# Designing an antibody Fv against a zinc-finger protein

The target is a transcription factor zinc-finger domain-containing protein from Gammaproteobacteria.

Target sequence: MRYRFACSVDEEEDSSMQCPKCYGEMAKVSDDPVRVDQCSECHGLYFAQLDRQILEEIGSDTEIDSGDESLGAEYNEMVYVDCPKCNKMMDQRLTDNPVHIRFELCTSCHSGFLDAGELRQYMTEEYIEGFRALLPGE

Starting Fv, numbered sequentially along each chain: VH: QVQLQESGPGLVKPSQTLSLTCSFSGFSLSDSNYLVGWIRQPSGKGLEWLAYIFSFGSAIYNPSLKSRLTISKDTSKNQVSLKITSVTAADTAVYFCARMESPKLDYWGQGTLVTVSS VL: DIQMTQSTSSLSASVGDRVTITCRASQRIINFLAWYQQKPGKAVKLLIYYASSLQSGVPSRFSGSGSGTDYTLTISSLQQEDFATYFCQQLFSYPLTFGQGTKLEIK

Predicted starting complex, target first:
């Protein structure tokens, strides 16, 4: 079990981070295994780090994805999503084989954004292989 | 400084594959802030977006044409290519490539006319 | 798909006139709206992005306004070189879509 360092930087940071898709207020919903923030407006999830190791540590625990998936669907096709840490456009990670998966990933810091309902969907048996394939390795 | 130039065959016969190349300078697709994509304009008609390709190789297509489109890039040559299969007269248009720097399409090529005719 | 509508296809005006061109989106696009100028034989030129931001090198007589679904391009004092076709584009959601264009002609 690995201990994540919780430092005073988090306490000094502006906790009013804006959602990278809809610019709504973000609120922290998890620190373990990685910091995750949820948008109050679109319910999307911002992962401070999203890679294959983080995916393994999440396992089947998708309860942090508590948002309305019909609301998340309104943002699935959004064109411009900037990484709030790096201020660079996030990469679009997508496949149609065998199922449709699409999400945003920052190639500089490996933060990720999933629309409401996507974590719940992509962690299922039908989707997990495709989802894992689109993430950075360990 | 930033320049984009389309090249294409001019004339293509129906049912064949249309191939287009965008050559550009003044930026690189190794910089994830930039995308290059294709837009077309049939004579006397509006503009239609076709596809974008991201710096890491993911591509987004206009769904009305997705089954016939393939976009690809050669980052070392500063080129982006588009293929359209099974062309018909409806594919006759001026084809533009353009750079996207979020949230704008800031530089366009001059366009290349492609005519689909027997 | 988001439809972009420019209700006026052609507009006649004189040098010095104030001209407005409108664009309506079929749904909210949260200011992800650009305006372009097109002249025959020339590369398309970006004028306005994010609804109201003026692109570098574009004369200050061009301005953009609007929000939600309704957007406007304004030319405050029309110049000879401004006779062209103008079109809007939404950049909120794929597929990217354009207005049909408004041709600005000399009166």
């Amino acid at each position: 079990m690995r201990y994540r360092f919780a430092c005073s930087v988090d306490e000094e940071e502006d906790s009013s981070m804006q959602c990278p898709k809809c610019y709504g207020e973000m609120a922290k919903v998890s620190d373990d295994p990685v910091r995750v923030d949820q948008c109050s407006e679109c319910h999307g999830l911002y992962f401070a780090q999203l890679d294959r190791q983080i995916l393994e540590e999440i396992g089947s625990d998708t309860e942090i994805d508590s948002g309305d998936e019909s609301l998340g669907a309104e943002y699935n096709e959004m064109v411009y999503v900037d990484c709030p840490k790096c201020n660079k456009m996030m990469d679009q990670r997508l496949t149609d084989n065998p199922v449709h998966i699409r999400f945003e990933l920052c190639t500089s810091c490996h933060s990720g954004f999933l629309d409401a309902g996507e974590l719940r969907q992509y962690m299922t048996e039908e989707y997990i292989e495709g989802f894992r394939a689109l993430l950075p390795g360990e | 400084q930033v320049q984009l130039q389309e090249s294409g065959p001019g004339l293509v016969k129906p049912s064949q594959t249309l191939s287009l190349t965008c050559s550009f300078s003044g930026f690189s697709l190794s910089d994830s802030n930039y995308l290059v994509g294709w837009i077309r304009q049939p004579s006397g008609k509006g503009l239609e977006w076709l596809a974008y390709i991201f710096s890491f190789g993911s591509a987004i297509y206009n769904p009305s044409l997705k089954s016939r489109l393939t976009i690809s890039k050669d980052t070392s040559k500063n080129q982006v290519s588009l293929k359209i299969t099974s062309v018909t007269a409806a594919d006759t248009a001026v084809y533009f490539c353009a750079r996207m720097e979020s949230p704008k399409l800031d530089y366009w090529g001059q366009g290349t006319l492609v005519t689909v005719s027997s | 798909d988001i439809q972009m509508t420019q209700s006026t296809s052609s507009l006649s005006a004189s040098v010095g006139d104030r001209v407005t061109i409108t664009c309506r989106a079929s749904q909210r696009i949260i200011n992800f709206l650009a305006w372009y100028q097109q002249k025959p034989g020339k590369a398309v030129k970006l004028l306005i992005y994010y609804a109201s931001s003026l692109q570098s090198g574009v004369p200050s007589r061009f301005s953009g306004s609007g929000s939600g679904t309704d957007y406007t391009l304004t030319i405050s004092s029309l110049q000879q070189e401004d006779f062209a076709t103008y079109f809007c584009q939404q950049l909120f959601s794929y597929p990217l879509t354009f207005g049909q264009g408004t041709k600005l002609e000399i009166k």

Every structure and binding outcome described here comes from computational prediction, not from measurement.

## The light-chain loops

What happens when light F92V trades an aromatic ring in CDR-L3 for a small, branched side chain? The swap is predicted to be damaging, and the starting design remains the parent sequence, the one on which the next step builds. Light Phe92 rests against target Tyr75 and Met78 and shares a backbone hydrogen bond with target Val79. With valine, no reliable binding arrangement emerges, so lost packing is only a plausible explanation.

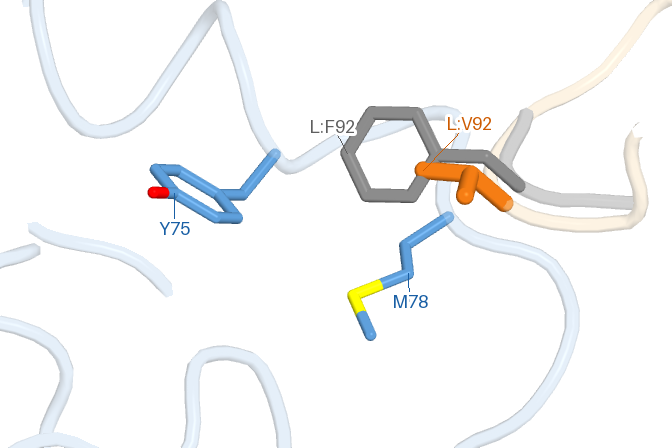
Light F92V beside target Tyr75 and Met78, with the old side chain gray, the new one orange and target residues blue. In every panel, a dashed line is a polar contact in that particular model; some don't hold up in repeat predictions, and the text doesn't count them.

Does it matter if light Y94F removes a hydroxyl from the same loop? The change is predicted to be tolerated, without gain, so tyrosine stays. Phenylalanine keeps the backbone hydrogen bond with target Glu77 and the packing against Val79 and Arg102, though it no longer packs against Glu77 or Met78. The hydroxyl appears dispensable.

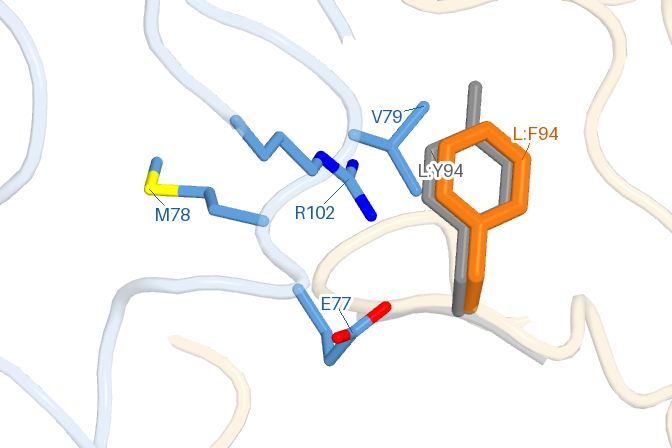
Light Y94F with target Glu77, Met78, Val79 and Arg102.

How does a long, positively charged side chain fare in CDR-L1, through light I30R? It outperforms the parent sequence in silico and is carried forward. Isoleucine has no consistent contact with the target, whereas arginine lies against target Tyr75 and hydrogen-bonds to it. Its length and polar tip probably let it reach a partner that isoleucine cannot.

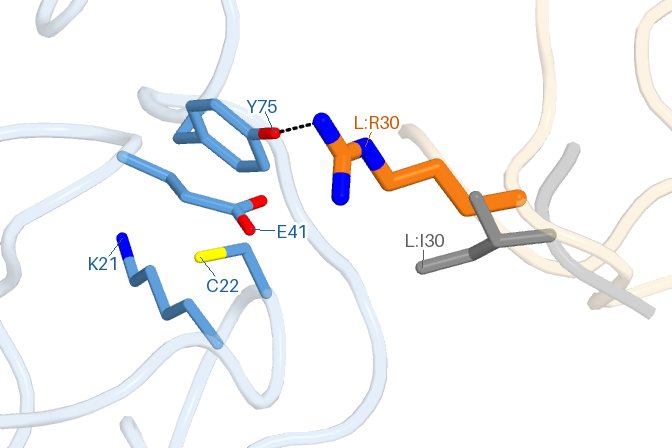
Light I30R with target Lys21, Cys22, Glu41 and Tyr75.

What if light F92W enlarges the ring in CDR-L3? This design is predicted to bind more tightly and becomes the parent sequence. Tryptophan keeps the same target partners, Tyr75, Met78 and the Val79 backbone, while light Phe32 loses its packing against target Tyr23 and Met78. A broader ring may cover the patch better, but the contacts alone do not explain the gain.

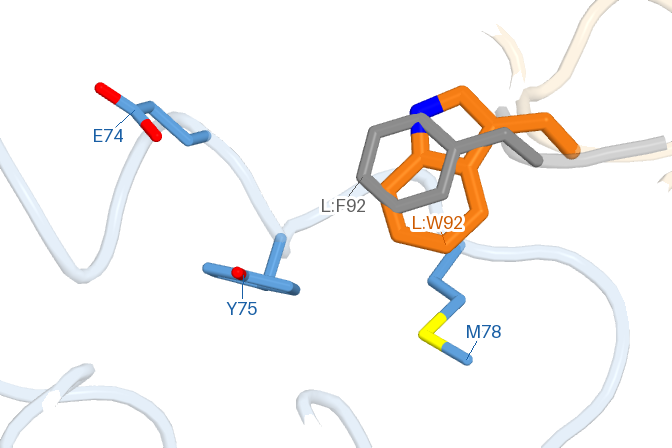
Light F92W near target Glu74, Tyr75 and Met78.

## The second heavy-chain loop

In CDR-H2, what follows when heavy F56I replaces a ring with an aliphatic side chain? The prediction is essentially unchanged, and the swap is set aside. In the parent sequence, heavy Phe56 only grazes target Asp91 and Arg93. Isoleucine packs against Asp91, but a hydrocarbon presumably has little to offer that charged residue.

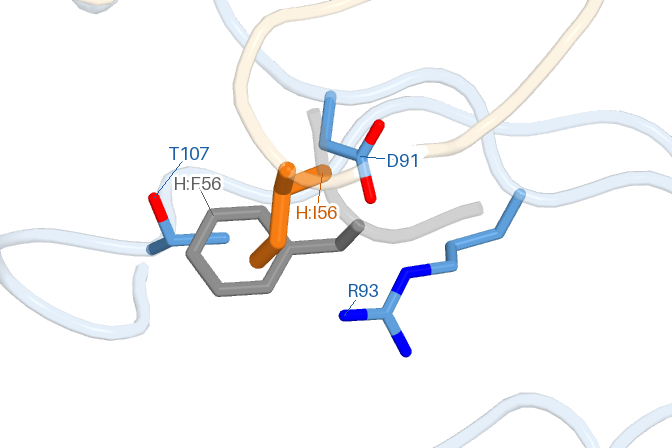
Heavy F56I with target Asp91, Arg93 and Thr107.

And if heavy S58Y puts a ring two positions along? The design underperforms by a wide margin in silico, so serine stays. Heavy Ser58 lightly brushes target Gln92, Arg93 and Leu94, and with tyrosine the complex cannot be modelled with confidence. Crowding is a reasonable guess, since light contact need not mean spare room.

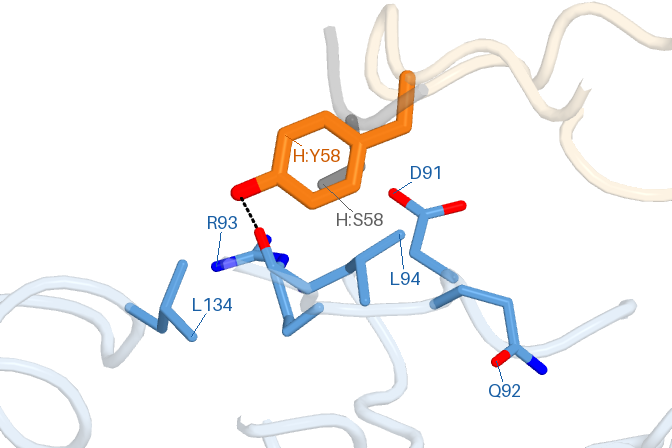
Heavy S58Y among target Asp91, Gln92, Arg93, Leu94 and Leu134.

What comes of removing a side chain altogether, with heavy F56G? This step is predicted to be advantageous, and glycine joins the parent sequence. The ring's glancing contacts give way to a hydrogen bond from the glycine backbone to target Asp91, and heavy Ile60 gains packing against target Gln92. Since isoleucine brings no such benefit, glycine's small size or flexibility probably lets the backbone approach.

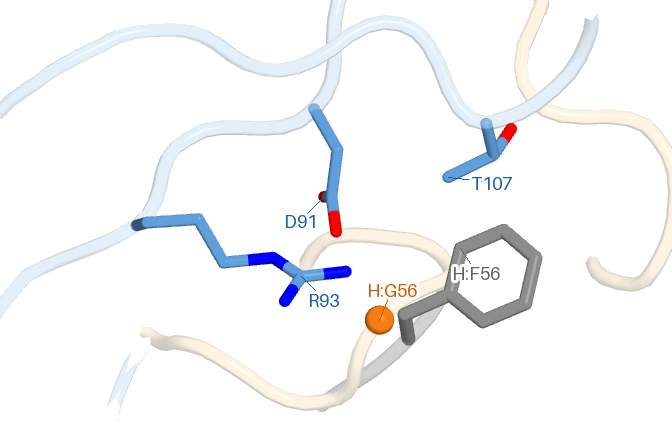
Heavy F56G near target Asp91, Arg93 and Thr107.

## Across CDR-L3 and CDR-H2

Light Ser93 sits in CDR-L3, so what does a positive charge do there, through light S93K? It comes out about even in silico and is not kept. Serine skims target Glu77 and Val79, while lysine packs against Glu77 and hydrogen-bonds to the target's Glu74 backbone. Other contacts also form, but heavy Phe54 loses its packing against target Asp91, as does heavy Ile60 against target Gln92. The gains and losses may cancel.

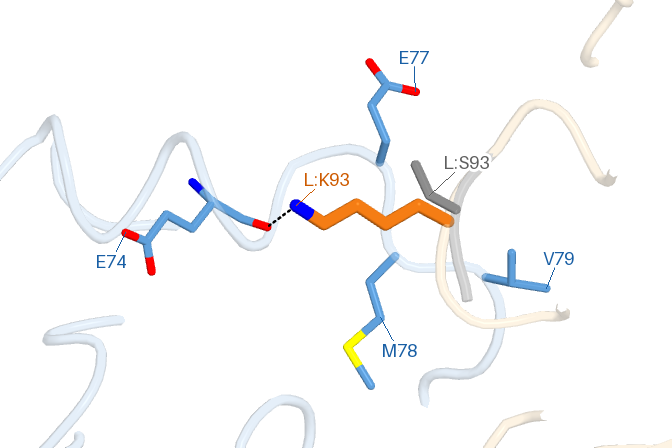
Light S93K with target Glu74, Glu77, Met78 and Val79.

How does the neighboring position respond to a small polar residue, in light W92S? The design is predicted to bind more weakly, and tryptophan remains. The backbone hydrogen bond with target Val79 survives, but packing against target Tyr75 and Met78 disappears, along with the hydrogen bond from light Arg30 to Tyr75. New heavy-chain hydrogen bonds apparently cannot compensate. Together with the valine result, this suggests that the position needs an aromatic ring.

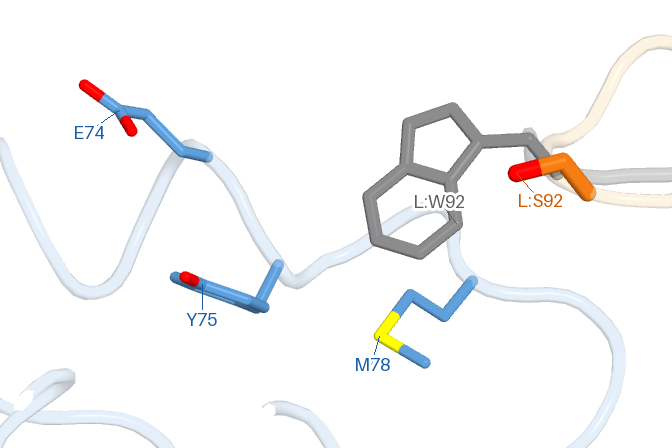
Light W92S beside target Glu74, Tyr75 and Met78.

Back in CDR-H2, what does heavy F54L change? The swap is predicted to be tolerated but no better, leaving the parent sequence as it is. Leucine lies against target Asp91 and Gln92, as phenylalanine does. Among the shifts elsewhere, heavy Ser58 gains hydrogen bonds to target Asp91, while heavy Asn33 lets go of target Lys88 and Met89. A ring seems optional here.

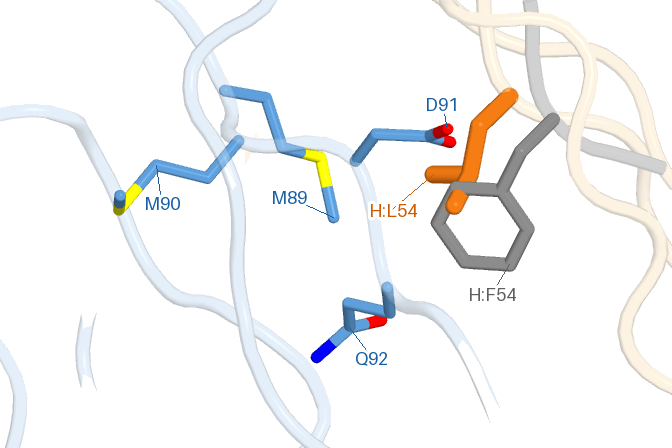
Heavy F54L with target Met89, Met90, Asp91 and Gln92.

What if light W92F now restores the original CDR-L3 residue? The two designs perform alike in silico, so tryptophan is retained. Both rings cover target Tyr75 and Met78, and the backbone bond with target Val79 persists. Tryptophan's earlier edge does not reappear with heavy Gly56 present, for reasons the contacts do not reveal. The case for an aromatic residue is therefore firmer than the case for either ring.

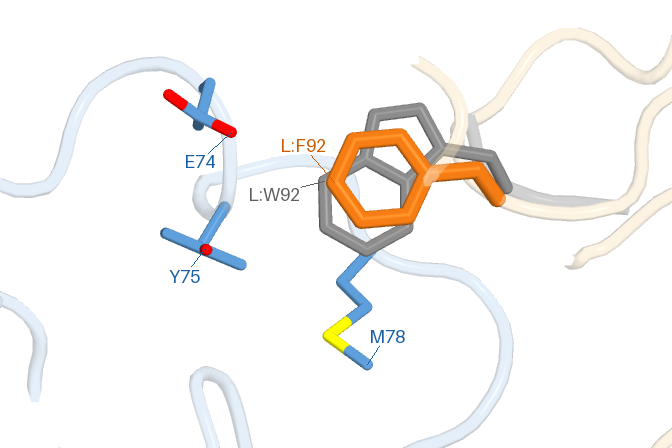
Light W92F with target Glu74, Tyr75 and Met78.

## The third and first heavy-chain loops

What happens in CDR-H3 when heavy S102G trims serine to glycine? Tighter binding is predicted, and the swap enters the parent sequence. Serine packs against target Tyr80, whereas glycine makes only faint contact with target Arg2, Tyr3 and Tyr80. The new interactions belong to other residues: heavy Glu101 forms a salt bridge with Arg2 and a hydrogen bond to Tyr3, and heavy Asn33 packs against Arg2. Glycine may let the loop settle against the target's N-terminus.

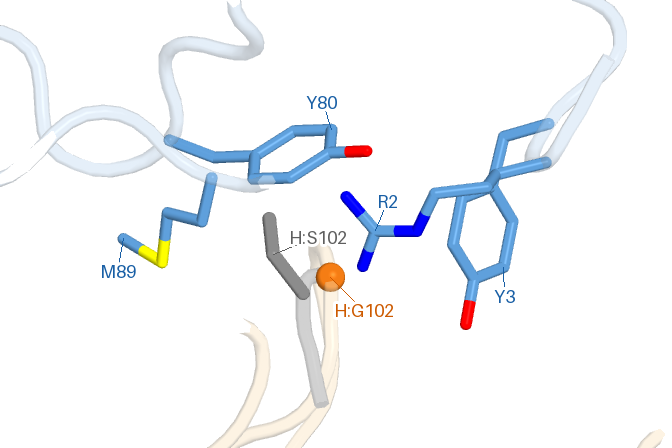
Heavy S102G among target Arg2, Tyr3, Tyr80 and Met89.

How does a negative charge fare in CDR-H1, through heavy N33D? It is predicted to be neutral in effect, and asparagine stays. Asparagine already contacts target Arg2 and Lys88 and hydrogen-bonds to the target's Met89 backbone. Aspartate keeps that bond and forms salt bridges with both basic residues. However, it sits near the like charge of target Asp82, and heavy Glu101 loses its own bridge to Arg2, which may offset the benefit.

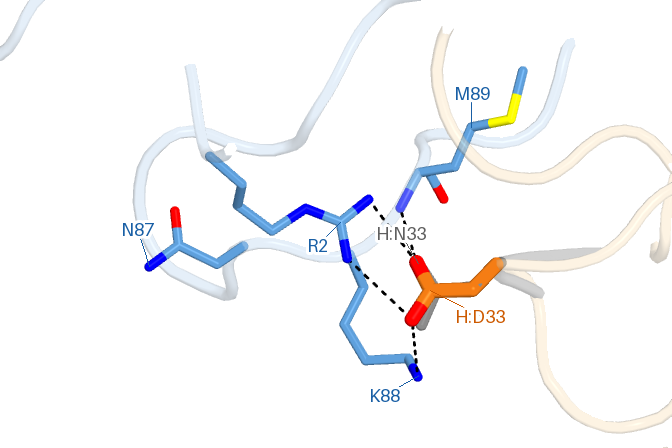
Heavy N33D with target Arg2, Asn87, Lys88 and Met89.

What does a ring do in CDR-H3, with heavy G102F? The swap is predicted to be severely damaging, and glycine is kept. Phenylalanine packs against target Val79 and Tyr80, making more direct contact than glycine does. Yet heavy Asn33 loses its hold on target Arg2, and heavy Met100 no longer packs against target Met89. The added bulk probably displaces more valuable contacts.

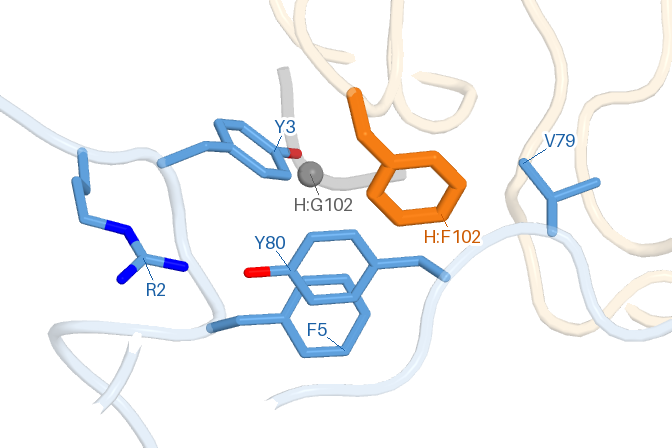
Heavy G102F near target Arg2, Tyr3, Phe5, Val79 and Tyr80.

## The whole interface

The best design carries light I30R and F92W with heavy F56G and S102G. It far outperforms the starting Fv in silico, and its interface is modelled with confidence.

Final Fv: VH: QVQLQESGPGLVKPSQTLSLTCSFSGFSLSDSNYLVGWIRQPSGKGLEWLAYIFSGGSAIYNPSLKSRLTISKDTSKNQVSLKITSVTAADTAVYFCARMEGPKLDYWGQGTLVTVSS VL: DIQMTQSTSSLSASVGDRVTITCRASQRIRNFLAWYQQKPGKAVKLLIYYASSLQSGVPSRFSGSGSGTDYTLTISSLQQEDFATYFCQQLWSYPLTFGQGTKLEIK

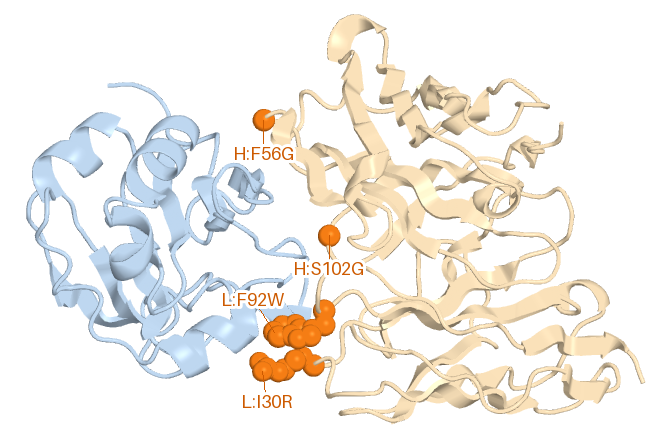
The final complex, with the target pale blue, the binder pale orange and the side chains that differ from the start as orange spheres.

So what does this target want from a binder? On the light chain, the predictions favor tryptophan or phenylalanine at position 92 against target Tyr75 and Met78. They also favor arginine at light 30, which reaches target Tyr75 and, in the final complex, forms a salt bridge with target Glu74. Either tyrosine or phenylalanine serves at light 94, against target Val79 and Arg102.

On the heavy chain, they favor glycine at position 56, whose backbone bonds to target Asp91, and at 102, where it appears to help heavy Glu101 and Asn33 engage the target's N-terminus. Heavy 54 accepts phenylalanine or leucine, and heavy 33 asparagine or aspartate. The predictions argue against small side chains at light 92 and, most strongly, against bulky rings at heavy 58 and 102.